Client: My target is a bacterial YbgC/YbaW family acyl-CoA thioester hydrolase: MLEMQIQPRFQETDALGHINNTVPAVWFESARDPLFRIFSPDLDVHNWHLIIAGYTVQFKRELFYGQSVTIKTGVRRIGSSSFTIWQEAWQQGELAVTGETTLIHFDYRARQSIPLSETHREGLRAWLIES

My starting design is a 72-residue minibinder: GLPEEYEIEVDVRGETVTAKGKLLSEDDESVRYRFVFVANGVELAITLSIPSSQADPEDVIRRIKKMVLLSQ

Co-folded model of the target and the binder:
Amino acid sequence: MLEMQIQPRFQETDALGHINNTVPAVWFESARDPLFRIFSPDLDVHNWHLIIAGYTVQFKRELFYGQSVTIKTGVRRIGSSSFTIWQEAWQQGELAVTGETTLIHFDYRARQSIPLSETHREGLRAWLIES
Amino acid sequence: GLPEEYEIEVDVRGETVTAKGKLLSEDDESVRYRFVFVANGVELAITLSIPSSQADPEDVIRRIKKMVLLSQ
């Protein structure tokens, strides 16, 4: 799995020292960028062919300011025109949040899904999570 | 108890999106909701699971609003 180290920001913290519960989704979004580069190497929003079709988040524990968070990102499933990203947020060796995002390869002109290319599939396979 | 249903309006770049949610399950460990909404002609589902000890109706709303915004 891809790993990204994040230092929680003071502005992301409540008065009790807990990270606001809306913050992990933002971290997960940023951590998906390496996978998005398979489809758009320069992350060009004007040439963007992915839409989100499903999004699951499970909150297990509080996250705290002052300690780093490790975001782990991998590919759970590769379909014909879609794929699923799996993410975990870890702090001090404890799993705090999980997320699962389903993305569809999408033609904006036709407003419908299009198959993943073999190049897309090869890029995604590099990050497949072993079962 | 927690609401069995929600209807949440979220402003997404000047357009109102309505997310309708239903309670999927509630036990001693977690509470799970599924929200569905349509944006740009595409239907999207969001599933949220939170610890039962932290479950609060307004907290669910805040989390869903953020997840809707980030999906767009």

How does it sit?

Consultant: Its fourth strand pairs with a target strand, binder A45, T47 and S49 making backbone hydrogen bonds to target Y55, V57 and F59. Alongside, the binder's helix lays R63, K66, M67 and L70 over those same target residues and target N21, T22, A25 and V26. All structures here are computer models, and the binding effects are predictions from scoring them, not measurements.

Client: Binder Q54, in a loop, hydrogen-bonds to target E62. What does Q54→Y do?

Consultant: The design is about level by the score. Tyrosine keeps the bond and also rests against target E62, to no evident benefit. The starting design remains the baseline.

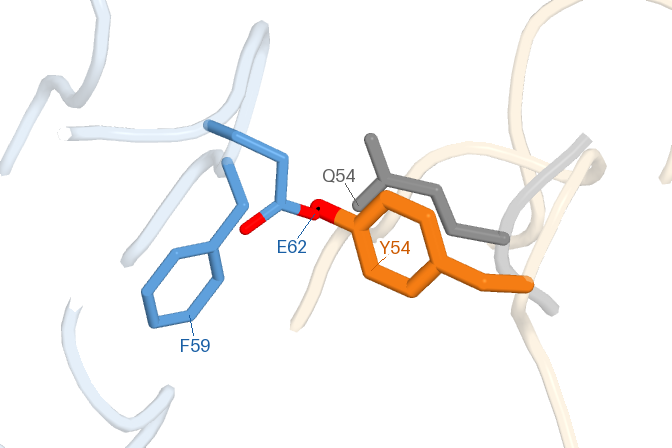
Q54→Y near target F59 and E62, with the old side chain gray, the new one orange and target residues blue. These views use one predicted model apiece and draw its polar contacts as dashes; the discussion ignores those that don't recur across predictions.

Client: In the helix, M67 lies against target Y55 and V57. How about M67→L?

Consultant: That is superior by the score and becomes the baseline. Leucine touches the same two residues, so its less flexible, branched side chain may simply fit this hydrophobic patch better.

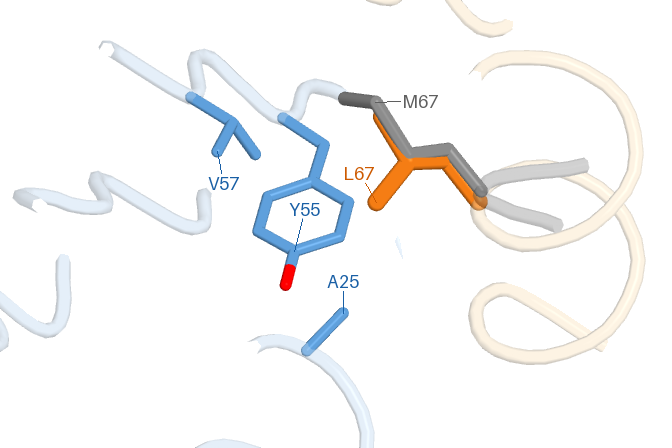
M67→L beside target A25, Y55 and V57.

Client: And L67→V, on that same patch?

Consultant: Far inferior by the score, so leucine stays. Valine holds target Y55 but loses V57, probably because it is too short. Binder L44, I46 and L48 gain contacts, which do not compensate.

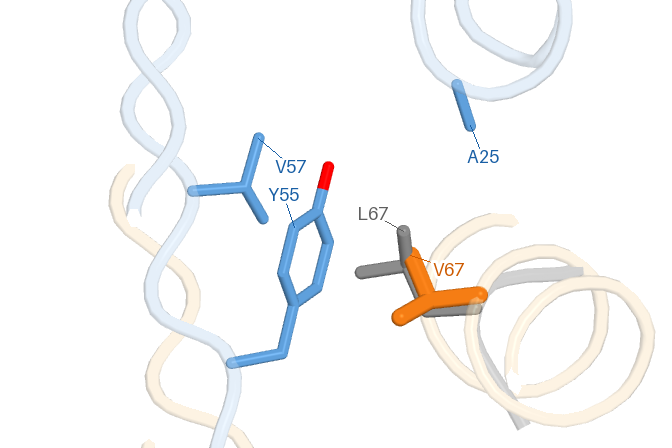
L67→V beside target A25, Y55 and V57.

Client: T47 pairs with target Y55 and V57 and touches T56, while the binder's helical V68 has no steady target contact. What about T47→H + V68→I?

Consultant: By the score, it is far inferior. Histidine keeps threonine's contacts, but a backbone bond that the baseline makes between binder A45 and target A53 disappears. The strand pairing may shift, though neither swap can be singled out.

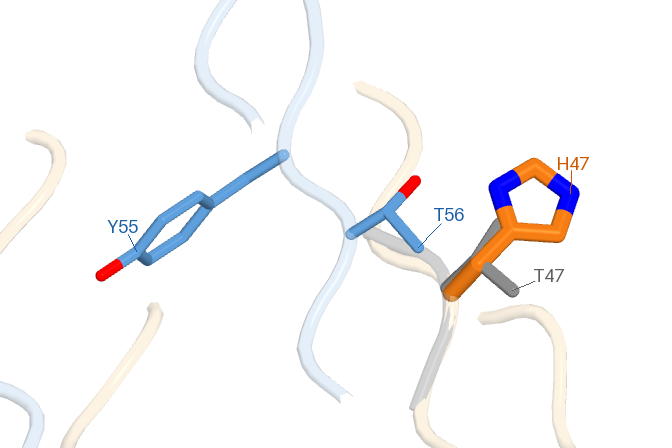
T47→H with target Y55 and T56.

Client: On the pairing strand, A45 bonds to target A53 and Y55, and binder L48 meets target F59. How does A45→Y + L48→K fare?

Consultant: It comes out far inferior by the score, and the binder cannot be placed reliably. A lysine charge beside a hydrophobic ring is a plausible cause, but the tyrosine's effect is not separated from it.

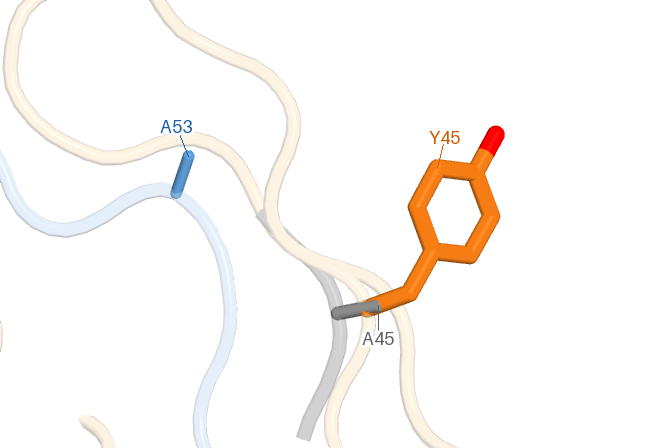
A45→Y near target A53, with the variant laid onto the earlier design's pose.

Client: In the baseline, loop residue N40 touches target Y108, strand residue L44 touches target I52 and A53, and helix residue K66 touches target T22. What of N40→T + L44→M + K66→L?

Consultant: This design is inferior by the score, and by a wide margin. Binder T40 makes a backbone hydrogen bond to target R111, the other two keep their partners, and binder I46 and S71 gain contact with target Y55. These contacts do not explain the drop.

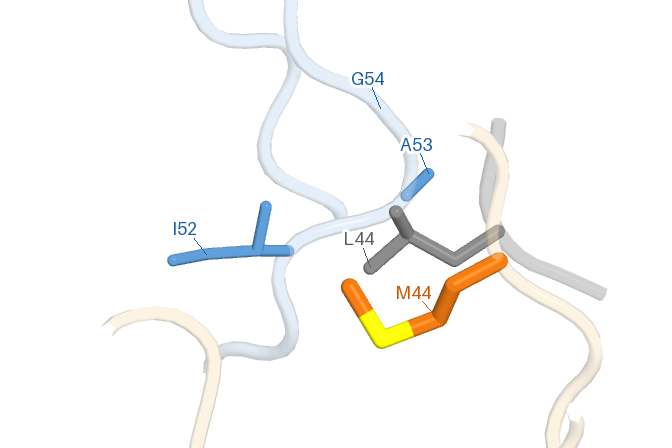
L44→M beside target I52, A53 and G54.

Client: A39, in the binder's third strand, has no lasting contact with the target. What happens with A39→V?

Consultant: The result is far inferior by the score. Valine stays off the target too, yet binder V42 loses target F106 and binder S71 loses target I52. Extra bulk may disturb the binder's own packing and displace them.

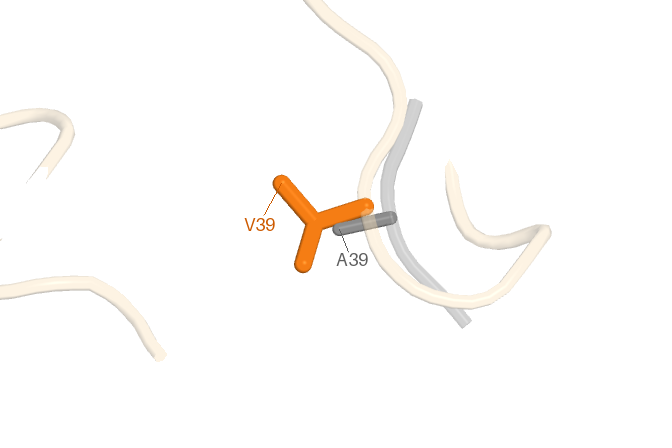
A39→V, with no target residue close enough to draw.

Client: F37 is on the same strand, also without a steady target partner. And F37→Y?

Consultant: Inferior by the score. Tyrosine finds no partner either, so the contacts offer no explanation. Its hydroxyl might sit poorly within the binder's fold.

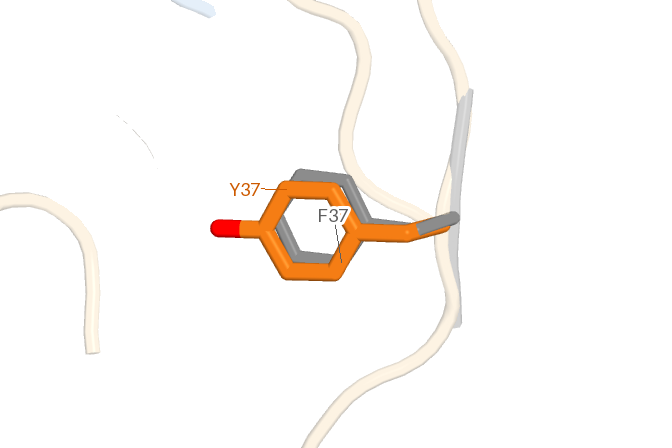
F37→Y, with no target residue near enough to show.

Client: Binder V42 rests on target I51 and F106, binder I46 grazes target Y55, and binder R62 just reaches target T22. What about V42→I + I46→F + R62→K?

Consultant: By the score, that is far inferior, with no dependable binding arrangement predicted. Two larger side chains on the pairing strand could crowd it, but the three effects cannot be separated.

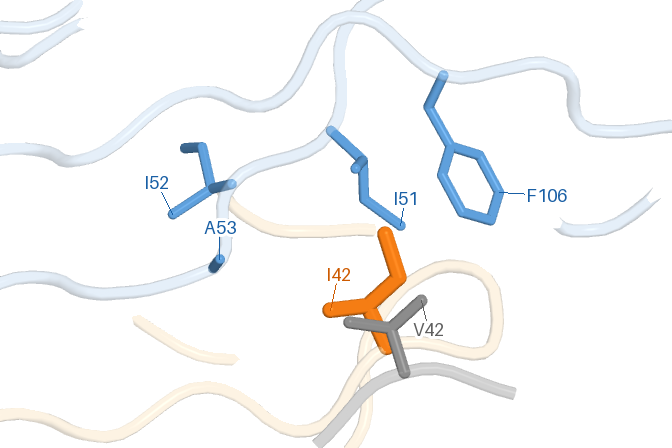
V42→I laid onto the earlier design's pose, near target I51, I52, A53 and F106.

Client: Take V42 again, with helix residue L70, which covers target A25 and V26. How does V42→T + L70→Q do?

Consultant: It is far inferior by the score, and its placement is uncertain. Both swaps bring polar groups to hydrophobic patches, where they would probably shed water without finding hydrogen-bond partners.

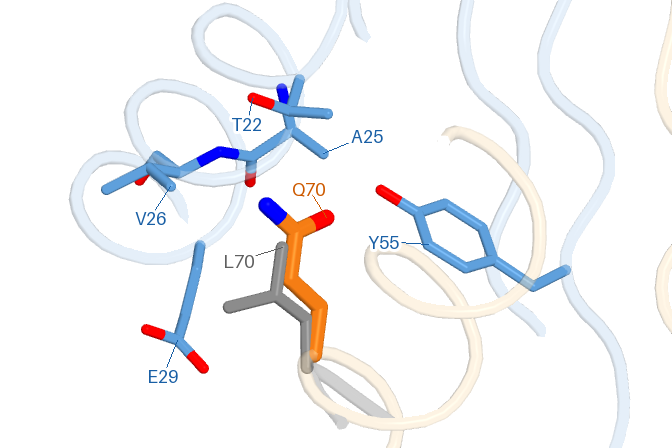
L70→Q laid onto the earlier design's pose, near target T22, A25, V26, E29 and Y55.

Client: Binder L44 lies against target I52 and A53, next to binder A45 and its backbone bonds. What does L44→W + A45→N give?

Consultant: A design far inferior by the score, with no trustworthy docking. Tryptophan may be too bulky here, and asparagine generally favors strands only weakly, so either could upset the pairing.

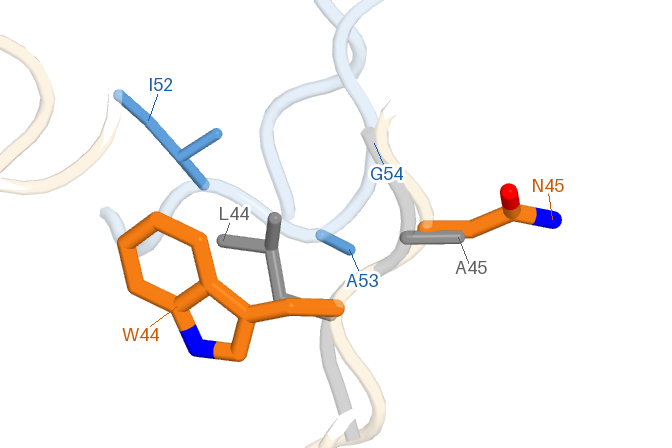
L44→W + A45→N with target I52, A53 and G54.

Client: Suppose those two change along with L70, on target A25 and V26: L44→D + A45→G + L70→M?

Consultant: Also far inferior by the score, and the models settle on no clear complex. Aspartate puts a charge by a hydrophobic surface and glycine may loosen the strand, though methionine's share is unknown.

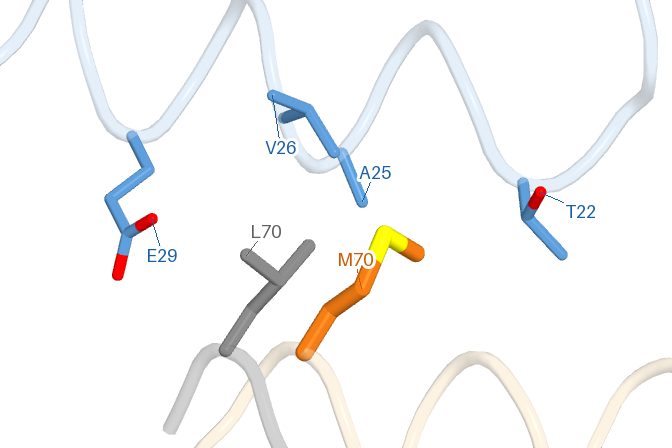
L70→M with target T22, A25, V26 and E29.

Client: Further along the strand, I50 leans on target F59. What about I50→T?

Consultant: That swap alone leaves the design far inferior by the score, without a reliable placement. Threonine is also branched, but smaller and polar, so hydrophobic bulk here probably supports the interface or the binder's core.

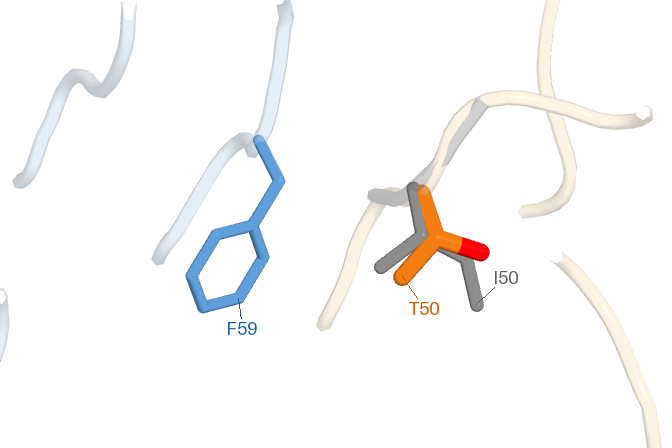
I50→T beside target F59.

Client: Back at A39, which has no steady target contact, how does A39→E fare?

Consultant: It ranks far inferior by the score. Glutamate gains no target partner, and binder R62 picks up target T22 while binder S71 again loses target I52. Together with valine, this suggests the fold has little room at position 39.

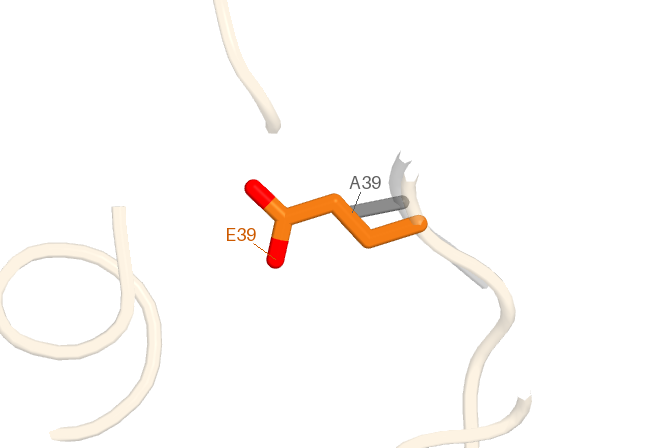
A39→E, with no target residue within drawing range.

Client: Binder T47 pairs with the target strand and touches target T56, and helical R63 lies on target N21 and F59. What of T47→H + R63→I?

Consultant: This one is superior by the score, and both swaps join L67 in the baseline. Each position keeps its partners. Binder I46, L48 and Q54 gain contacts with target Y55, V57 and N21 respectively, while binder V42 loses target F106, and binder A45 and D59 lose their bonds to target A53 and N21. Isoleucine plausibly suits the ring of target F59 better than charged arginine does. Histidine has now appeared in opposite outcomes, so its companion swap seems to matter, but neither is tested alone.

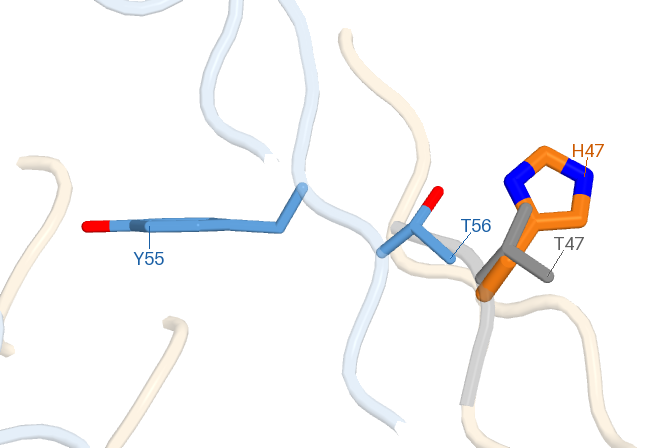
T47→H beside target Y55 and T56.

Client: Now L44 touches target I52 and A53, binder A45 bonds to target Y55, and the binder's helical I64 has no steady target contact. And L44→G + A45→F + I64→V?

Consultant: By the score it is superior, so all three enter the baseline. Glycine only brushes target A53, but phenylalanine spreads over target A53, G54 and Y55, with backbone bonds to A53 and Y55. Valine stays off the target. Binder S71 gains target I52 and Y55, including a backbone hydrogen bond to the latter, while binder I46, I50 and Q54 lose target Y55, F59 and N21 respectively. The ring may fill the space over target G54, which lacks a side chain, though no swap earns the credit alone.

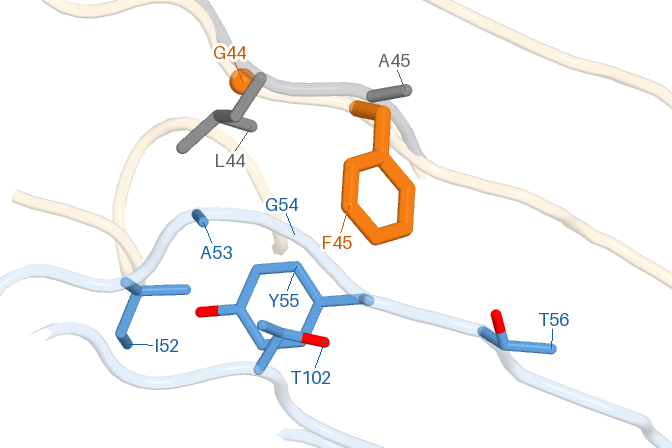
L44→G + A45→F with target I52, A53, G54, Y55, T56 and T102.

Client: With F45 over target A53 to Y55, and binder H47 on target T56, what does F45→A + H47→T do?

Consultant: It is inferior by the score, so the baseline stands. The backbone bonds survive, threonine still meets target T56, and binder I46 regains target Y55, but the ring's contacts vanish. That points to phenylalanine's packing, although histidine may contribute.

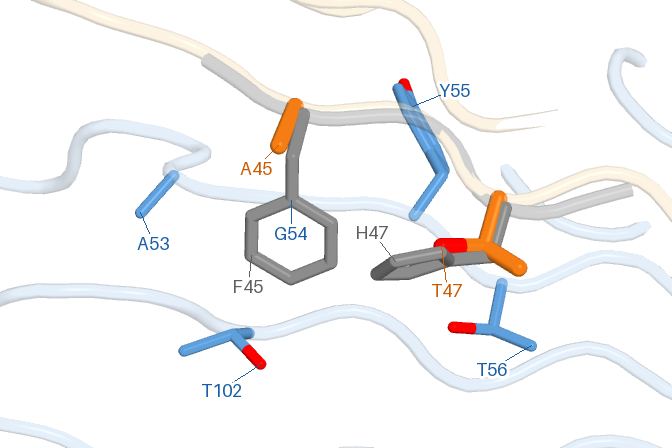
F45→A + H47→T with target A53, G54, Y55, T56 and T102.

Client: Which design is best overall?

Consultant: The one carrying L44→G + A45→F + T47→H + R63→I + I64→V + M67→L. It is far superior to the start by the score, and its interface is confidently predicted: GLPEEYEIEVDVRGETVTAKGKLLSEDDESVRYRFVFVANGVEGFIHLSIPSSQADPEDVIRIVKKLVLLSQ

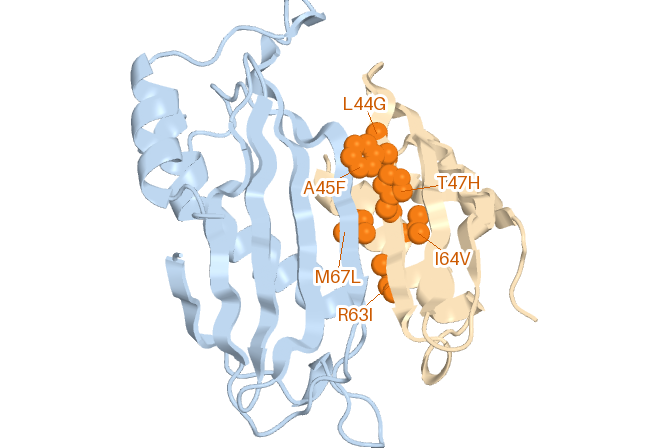
The final complex, target pale blue and binder pale orange, with side chains that differ from the start as orange spheres.

Client: What does this target want from a binder?

Consultant: The predictions favor a strand paired through binder positions 45, 47 and 49 with the target backbone from A53 to F59, surrounded by hydrophobic side chains. The best design has phenylalanine at 45 over target G54, valine at 42 on target I51 and F106, leucine at 48 on target V57, and isoleucine at 50. On the helix, the predictions favor leucine at 67 over methionine or valine beside target Y55 and, less directly, isoleucine at 63 by target F59 and leucine at 70 on target A25 and V26.

They disfavor threonine at binder position 50 and, from combined swaps only, polar or charged residues at 42, 48 and 70. They also favor keeping binder A39 small and F37 unchanged, though neither steadily touches the target.